User: The target is a VRR-NUC domain-containing protein from Paracoccaceae, possibly just one domain of it: MVTSDFKLTSTLEATVEDTVIAWAENNGWVHRFMSYRGRRGCPDSFFFGFGVIVMIEFKKPKKGLDRLQIEEHRRLEDAGLRPWVVSKAETGIEILRRMMK

The starting antibody Fv is: VH: EVQLVESGGGLVQPGGSLRLSCAASGYTFNNYFINWVRQAPGKGLEWVGDIFPKNDFINYNQNFKDRFTISRDKSKNTAYLQMNSLRAEDTAVYYCARSRTLPTAYAYLDYWGQGTLVTVSS VL: DIQMTQSPSSLSASVGDRVTITCRASESVDEYDDAYFNWFQQKPGKAPKLLIYSEDYLQSGVPSRFSGSGSGTDFTLTISSLQPEDFATYYCHQTSVFYSAFGQGTKVEIK

Folding the sequences together gives this model.
């Protein structure tokens, strides 16, 4: 049984990532945290639905990616995939909403 | 080699319509945004909007959303800018340029076309 | 809407001078999701050319005399030793996931 104190604390401490994932799962997306076996730079979150895959890296503005992530995003984009870097829930939700077509 | 070529510019009367084309070659069209940027004579650059051809993810500068429409034809590797209800202040060189989603992964607006001139005059 | 104000609007400098161009955004880059700040060079009759992306990364093929710096609302393009080919107009630029905007430009004249 969730109390109002527990619910408020959970709400106030919810991350951008948790907020986007909750919205996505309530709107027909399947979310998975992902990593590569033996390789670095994988985007952290994958969203599957509506015939597409959306990759999102949840990072702080301006300091979002290290060099290994930048290089991997480049490789993924060259392969036809489009990783996103998101630091606010509104942005992540809007990306997913537009991809729902 | 990456090339972007705009076409369709010309003289049009106020209230008229015009469709610009941006033909892309030398890269995988579906993997890059196509941006439209305009420049009025003697003025600065003004972003009009962009499109991601793979899934029609489109963004507009609010100033143009009611009169301009961006689209594409994947089979021709071409993006379009449909301009309606044209006004004298729409007189400009219109550029297309490509980008990825993030400058930190790729340089943003790294290739530009040479532009096509639109003149709106009576 | 983000507004970008460049300073100065124009300047004249000699070959070899250090030139500094500033750009102020009406809202902080840190307040916009996934916002990035760039610099472009444009010569008369030509399309713009990317110089600096993501505040301070030098685009491939751009001479090392160009550098970018700044954060928040204040950004700077520096040309450490001005060359004759640097005669151009320079634009700051901010982009985010859904929006893009250019500054009004700074014309650099060499003589």
């Amino acid at each position: 049984m969730v109390t109002s104190d527990f619910k408020l604390t959970s709400t106030l401490e919810a991350t951008v990532e948790d907020t986007v994932i909750a919205w996505a799962e309530n709107n027909g997306w399947v979310h998975r945290f992902m990593s590569y076996r033996g390789r670095r730079g994988c985007p952290d979150s994958f969203f599957f639905g509506f015939g597409v895959i959306v990759m999102i890296e949840f990072k702080k503005p301006k300091k979002g990616l290290d060099r290994l992530q930048i290089e991997e995003h480049r490789r993924l984009e060259d392969a036809g995939l489009r990783p996103w870097v998101v630091s606010k829930a509104e942005t992540g939700i809007e990306i997913l909403r537009r991809m729902m077509k | 080699e990456v090339q972007l070529v705009e076409s369709g510019g010309g003289l049009v009367q106020p209230g008229g319509s015009l469709r610009l084309s941006c033909a892309a070659s030398g890269y995988t069209f579906n993997n890059y945004f196509i941006n439209w940027v305009r420049q009025a004579p003697g003025k600065g650059l003004e972003w009009v909007g962009d499109i991601f051809p793979k899934n029609d993810f489109i963004n507009y500068n609010q100033n143009f959303k009611d009169r301009f429409t961006i689209s594409r034809d994947k089979s021709k590797n071409t993006a379009y800018l449909q301009m309606n209800s044209l006004r004298a202040e729409d007189t400009a060189v219109y550029y297309c340029a490509r980008s990825r989603t993030l400058p930190t992964a790729y340089a943003y607006l790294d290739y530009w076309g040479q532009g096509t001139l639109v003149t709106v005059s009576s | 809407d983000i507004q970008m104000t460049q300073s100065p609007s124009s300047l004249s400098a000699s070959v070899g001078d250090r030139v500094t161009i500033t750009c102020r955004a009406s809202e902080s880059v840190d307040e916009y999701d996934d916002a990035y700040f760039n610099w472009f060079q444009q010569k008369p009759g030509k399309a713009p050319k990317l110089l600096i992306y993501s505040e301070d990364y030098l685009q491939s093929g751009v001479p090392s005399r160009f550098s970018g710096s700044g954060s928040g609302t204040d950004f700077t393009l520096t040309i450490s030793s001005l060359q004759p080919e640097d005669f151009a107009t320079y634009y700051c630029h901010q982009t985010s996931v859904f929006y893009s905007a250019f500054g009004q430009g700074t014309k650099v004249e060499i003589k």

Where is the site?

Model: It spans two helical stretches, target I70–D78 and E90–R98, with the strand and loops nearby. Numbering is sequential along each chain, and residues without a chain label are the target's. Every structure and outcome here is a computed prediction, with no lab measurement behind it.

User: The start has no reliable pose to read contacts from. Do heavy-chain Y106→F and light-chain F98→V damage binding?

Model: They do; predicted binding suffers. The pose remains uncertain, so contacts cannot say why.

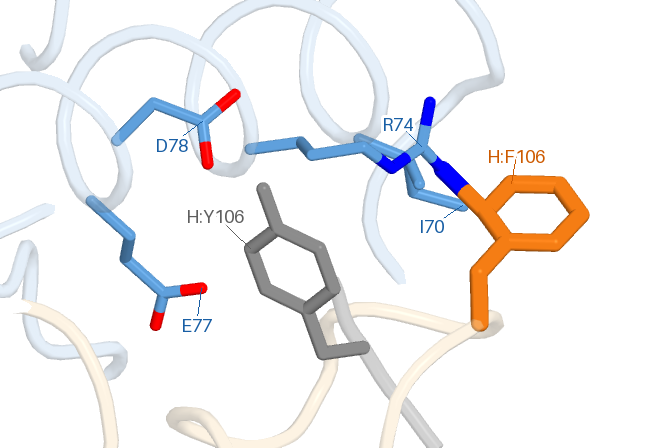
Heavy-chain Y106→F near I70, R74, E77 and D78, with the old side chain gray, the new orange and target residues blue. In every panel, a dashed line is a polar contact in that particular model; the text counts only contacts that most of the models share.

User: Still without known contacts, I claim heavy-chain N55→L with light-chain D33→L beats the start. Agree?

Model: Agree, it is predicted to bind better and becomes the running best. Heavy-chain L55 rests against M99, and light-chain L33 grazes K88 and T91. Added nonpolar surface may help the antibody settle.

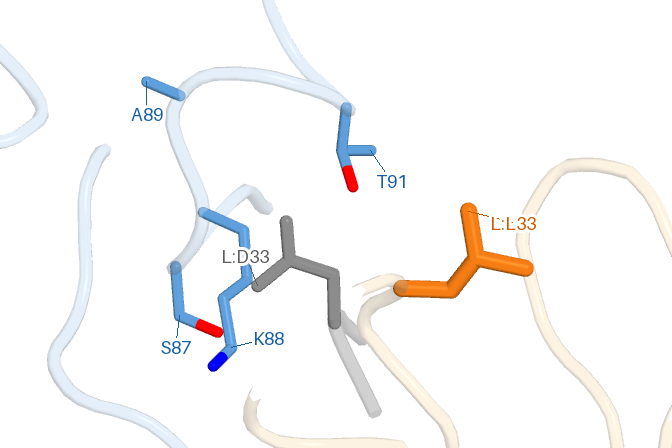
Light-chain D33→L near S87, K88, A89 and T91.

User: Next come heavy-chain F52→Y and K54→N, which contact R82 and G80's backbone respectively, plus light-chain Y32→F and L33→Y, both brushing K88 and T91. Gain, loss or wash?

Model: A predicted gain, and all four stay. The pose shifts: heavy-chain Y52 and N54 lie against R82 and G80, light-chain F32 meets E90, and light-chain Y33 covers E90, T91 and E94. Fuller coverage of that helix may contribute.

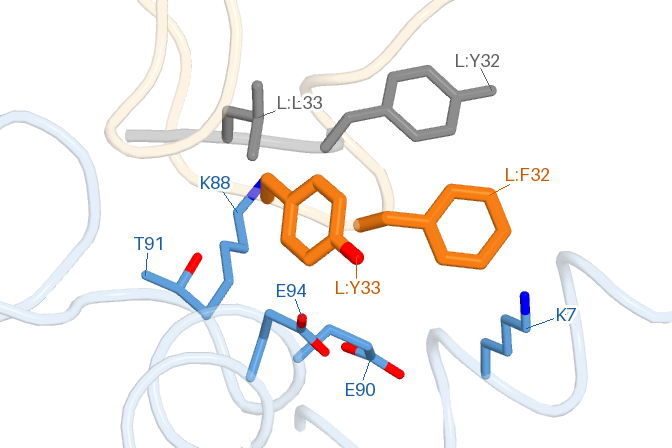
Light-chain L33→Y and Y32→F near K88, E90, T91 and E94.

User: Light-chain F32 touches E90, light-chain D34 hydrogen-bonds to S87, K88 and T91, and light-chain F98 sits on T91, E94 and I95. Would light-chain F32→Q, D34→L and F98→W be preferred?

Model: No, the running best is predicted to bind far better. The variant has no dependable pose. Leucine cannot make aspartate's side-chain hydrogen bonds, one plausible cause among three swaps.

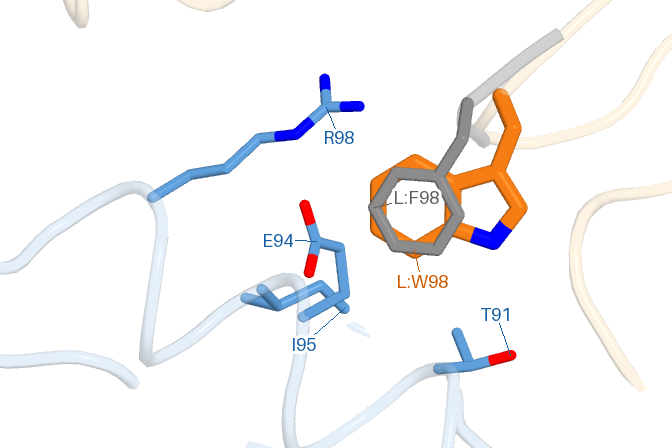
Light-chain F98→W near T91, E94, I95 and R98.

User: Heavy-chain R100 forms a salt bridge with E77. Does heavy-chain R100→H, with light-chain D34→F at that hydrogen-bonding position, hurt?

Model: It does; predicted binding falls sharply. The pose moves, the histidine only skims E77, and the phenylalanine lands on V85 and V86. Losing two polar anchors probably explains it.

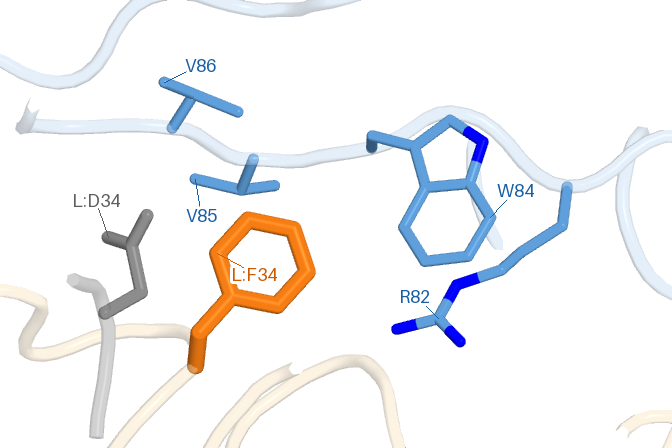
Light-chain D34→F near R82, W84, V85 and V86, with the old binder overlaid on the new pose.

User: Light-chain D30's backbone bonds to K88, and light-chain E55 pairs with K62. Suppose I say light-chain D30→W with E55→Y binds better?

Model: I disagree; it is modelled as far worse. In a shifted pose, neither aromatic holds a contact. Added bulk or the lost salt bridge could be responsible.

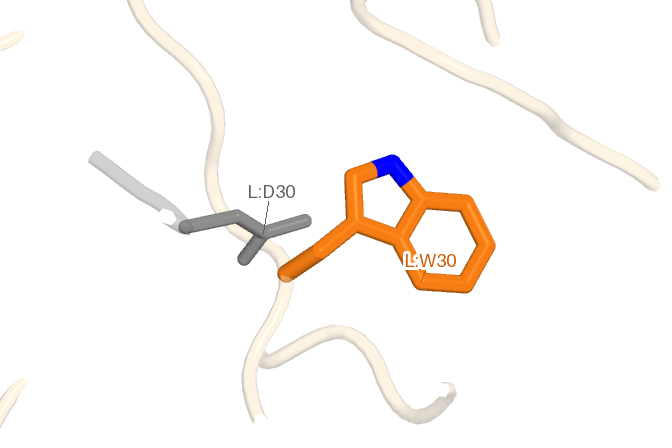
Light-chain D30→W, with the old binder overlaid on the new pose and no target residue close enough to draw.

User: A quick check on heavy-chain Y52→N, at R82, with light-chain D30→N and F32→E, at K88 and E90?

Model: A large predicted loss. Heavy-chain N52 hardly reaches R82, though light-chain N30 keeps the backbone bond. Light-chain E32 still meets E90, setting acid against acid, which may add to the cost of lost packing.

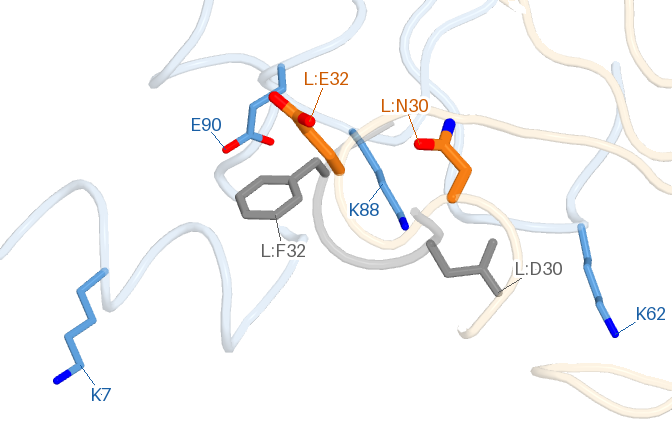
Light-chain F32→E and D30→N near K62, K88 and E90.

User: Heavy-chain T104 lightly touches K62 and G64. Would heavy-chain T104→D be preferred?

Model: Yes, it is expected to bind better and carries forward. The aspartate has no consistent contact, though neighbouring heavy-chain P103 gains L65. Contacts don't clearly explain this improvement.

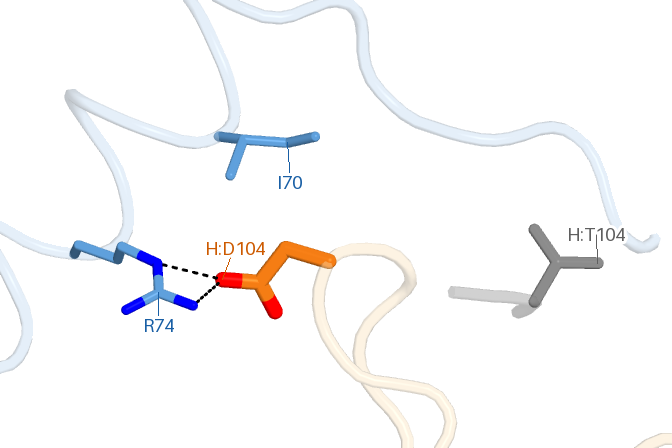
Heavy-chain T104→D near I70 and R74, with the old binder overlaid on the new pose.

User: Heavy-chain F57 lies against W84 and R98. Is heavy-chain F57→D damaging?

Model: It is; computed binding drops steeply. The aspartate holds neither contact, and heavy-chain L55 loses W84 too. Despite R98's positive charge, this patch seems to want a broad nonpolar face.

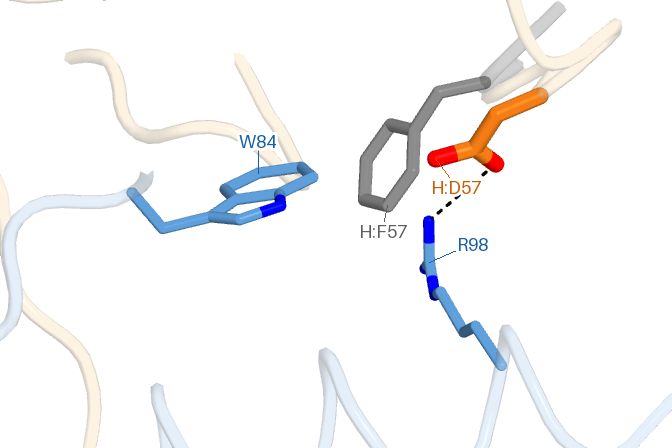
Heavy-chain F57→D near W84 and R98.

User: Heavy-chain F33 grazes R82, and light-chain D34 still bonds to S87, K88 and T91. My claim is that heavy-chain F33→Y with light-chain D34→L improves binding.

Model: I disagree; the prediction is worse. The tyrosine brushes R82 and W84, while the leucine loses contact as the pose shifts. Again the missing aspartate bonds are the likely cost.

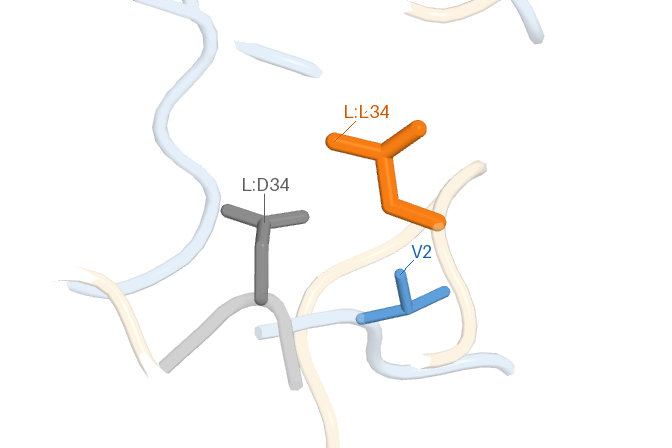
Light-chain D34→L near V2, with the old binder overlaid on the new pose.

User: Heavy-chain T28 skims D78, heavy-chain N54 bonds to E77's backbone, and light-chain F98 covers T91, E94 and I95. Do heavy-chain T28→K and N54→L with light-chain F98→A gain or lose?

Model: They lose, by prediction. The lysine makes a salt bridge with D78, but the leucine only rests on E77 and G80, and the alanine keeps just E94. Lost bonding and packing apparently outweigh the new bridge.

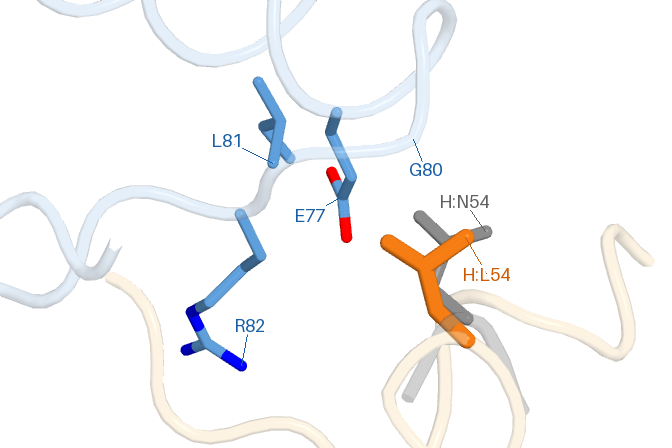
Heavy-chain N54→L near E77, G80, L81 and R82.

User: Heavy-chain P103 sits on L65 and V85, and light-chain V97 on W84. Would heavy-chain P103→A with light-chain V97→L and F98→Y, on the helix, be favored?

Model: No, the running best is modelled as much stronger. The alanine makes only glancing contacts, and the leucine adds I95, but the tyrosine retains only E94. Looser packing by both loops may be why.

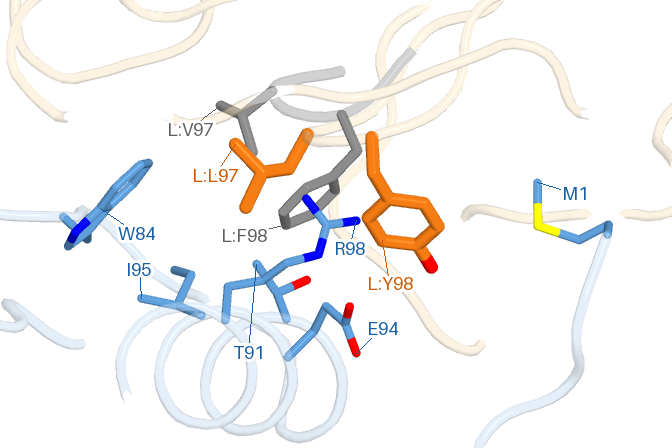
Light-chain F98→Y and V97→L near W84, T91, E94, I95 and R98.

User: Heavy-chain N59 hydrogen-bonds to R98, and heavy-chain L102 leans on R82. Do heavy-chain N59→I and L102→P harm binding?

Model: They do; predicted binding weakens. The isoleucine merely touches R98, heavy-chain I58 loses its backbone bond there, and the proline has no lasting contact. Those lost bonds may matter, as may proline's stiff backbone.

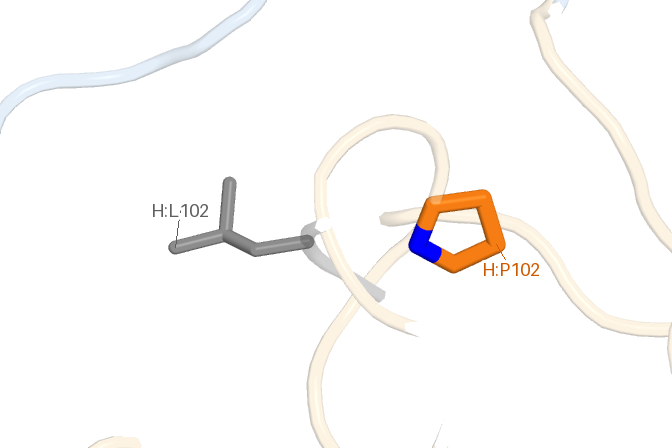
Heavy-chain L102→P, with the old binder overlaid on the new pose and no target residue close enough to draw.

User: Heavy-chain N31 touches E77 and bonds to D78. I propose that heavy-chain N31→D with F33→Y, beside R82, binds better. Agree?

Model: No, it is expected to bind worse. The tyrosine again just brushes R82 and W84. The aspartate sits close to E77 and D78, suggesting repulsion.

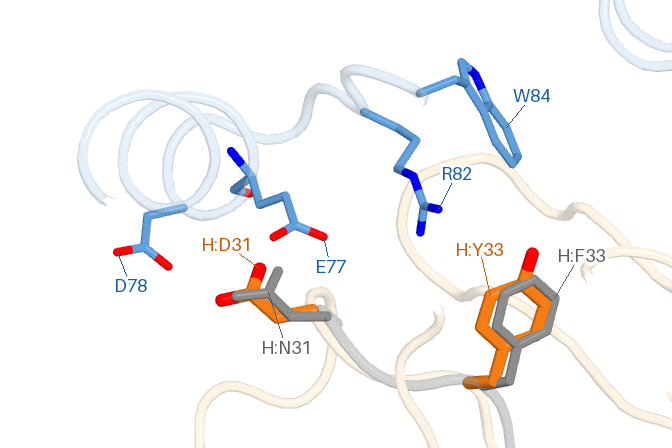
Heavy-chain N31→D and F33→Y near E77, D78, R82 and W84.

User: Heavy-chain T28 and T101 graze D78 and R82 respectively, while light-chain Y57 has no regular contact. Are heavy-chain T28→N and T101→F with light-chain Y57→E a gain, loss or wash?

Model: A predicted gain, giving a new running best. The asparagine hydrogen-bonds to D78, a possible reason. The phenylalanine only skims R82, and the glutamate finds no steady partner.

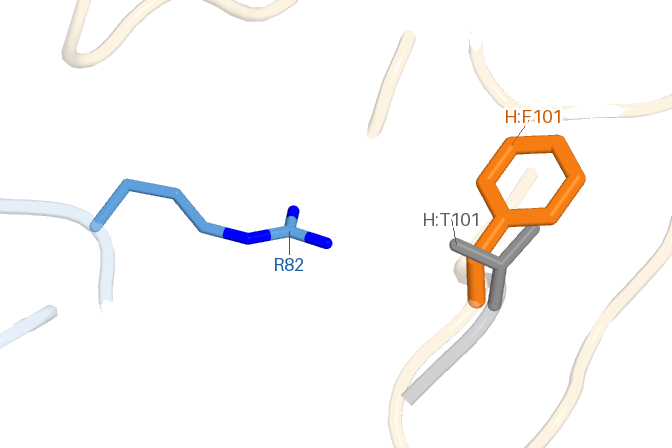
Heavy-chain T101→F near R82.

User: Heavy-chain N31 contacts E77 and D78, heavy-chain L102 lies on R82 and V85, and light-chain D30's backbone holds K88. Would heavy-chain N31→V and L102→G with light-chain D30→G be preferred?

Model: Yes, predicted binding improves, and they are kept. The valine rests on E77, and light-chain G30 preserves the K88 bond. Heavy-chain F101 and G102 both bond to R82 through their backbones, perhaps helped by glycine's flexibility.

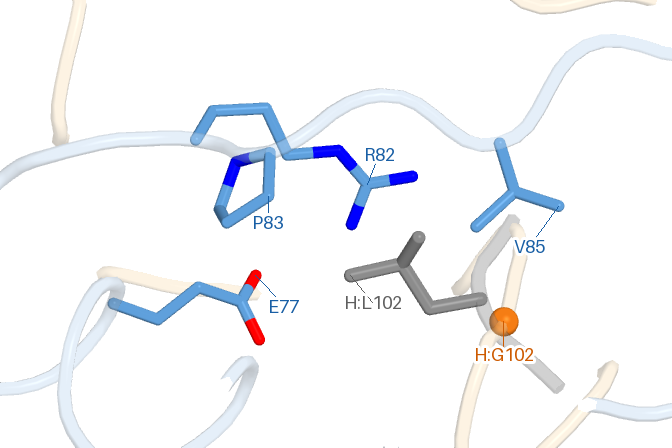
Heavy-chain L102→G near E77, R82, P83 and V85.

User: Which design is best overall?

Model: The one from that round, with a confidently modelled interface and far better predicted binding than the start: VH: EVQLVESGGGLVQPGGSLRLSCAASGYNFNVYFINWVRQAPGKGLEWVGDIYPNLDFINYNQNFKDRFTISRDKSKNTAYLQMNSLRAEDTAVYYCARSRFGPDAYAYLDYWGQGTLVTVSS VL: DIQMTQSPSSLSASVGDRVTITCRASESVGEFYDAYFNWFQQKPGKAPKLLIYSEDELQSGVPSRFSGSGSGTDFTLTISSLQPEDFATYYCHQTSVFYSAFGQGTKVEIK

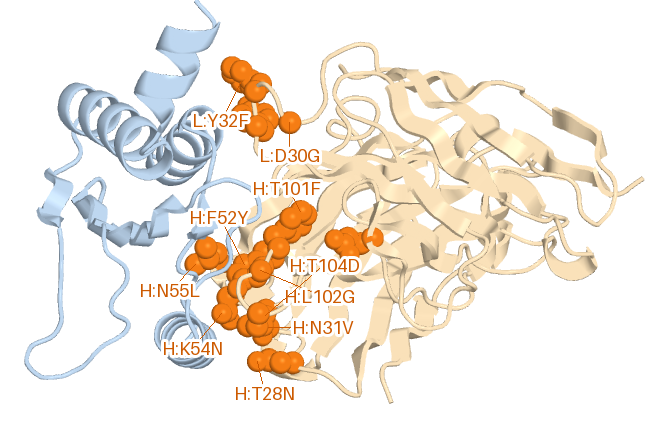
The final complex, with the target pale blue, the binder pale orange and side chains differing from the start as orange spheres.

User: What does this target want from a binder?

Model: The predictions favor nonpolar packing flanked by polar anchors, though most swaps come in groups, leaving individual credit uncertain. The clearest case is aromatic heavy-chain F57 on W84 and R98. Heavy-chain Y52 and L55 cover R82, heavy-chain P103 meets L65, I70 and H73, and light-chain F32, Y33 and F98 line the E90–I95 helix.

Among polar anchors, they favor light-chain D34 at S87, K88 and T91, and heavy-chain N28, N54 and N59 at D78, E77 and R98. Salt bridges join heavy-chain R100 to E77, heavy-chain D104 to R74 in the final model, and light-chain E55 to K62. Glycine suits heavy-chain 102 and light-chain 30, where the backbone does the bonding.

They disfavor acids at heavy-chain 31 or 57 and light-chain 32, hydrophobic replacements for light-chain D34, and replacing light-chain F98.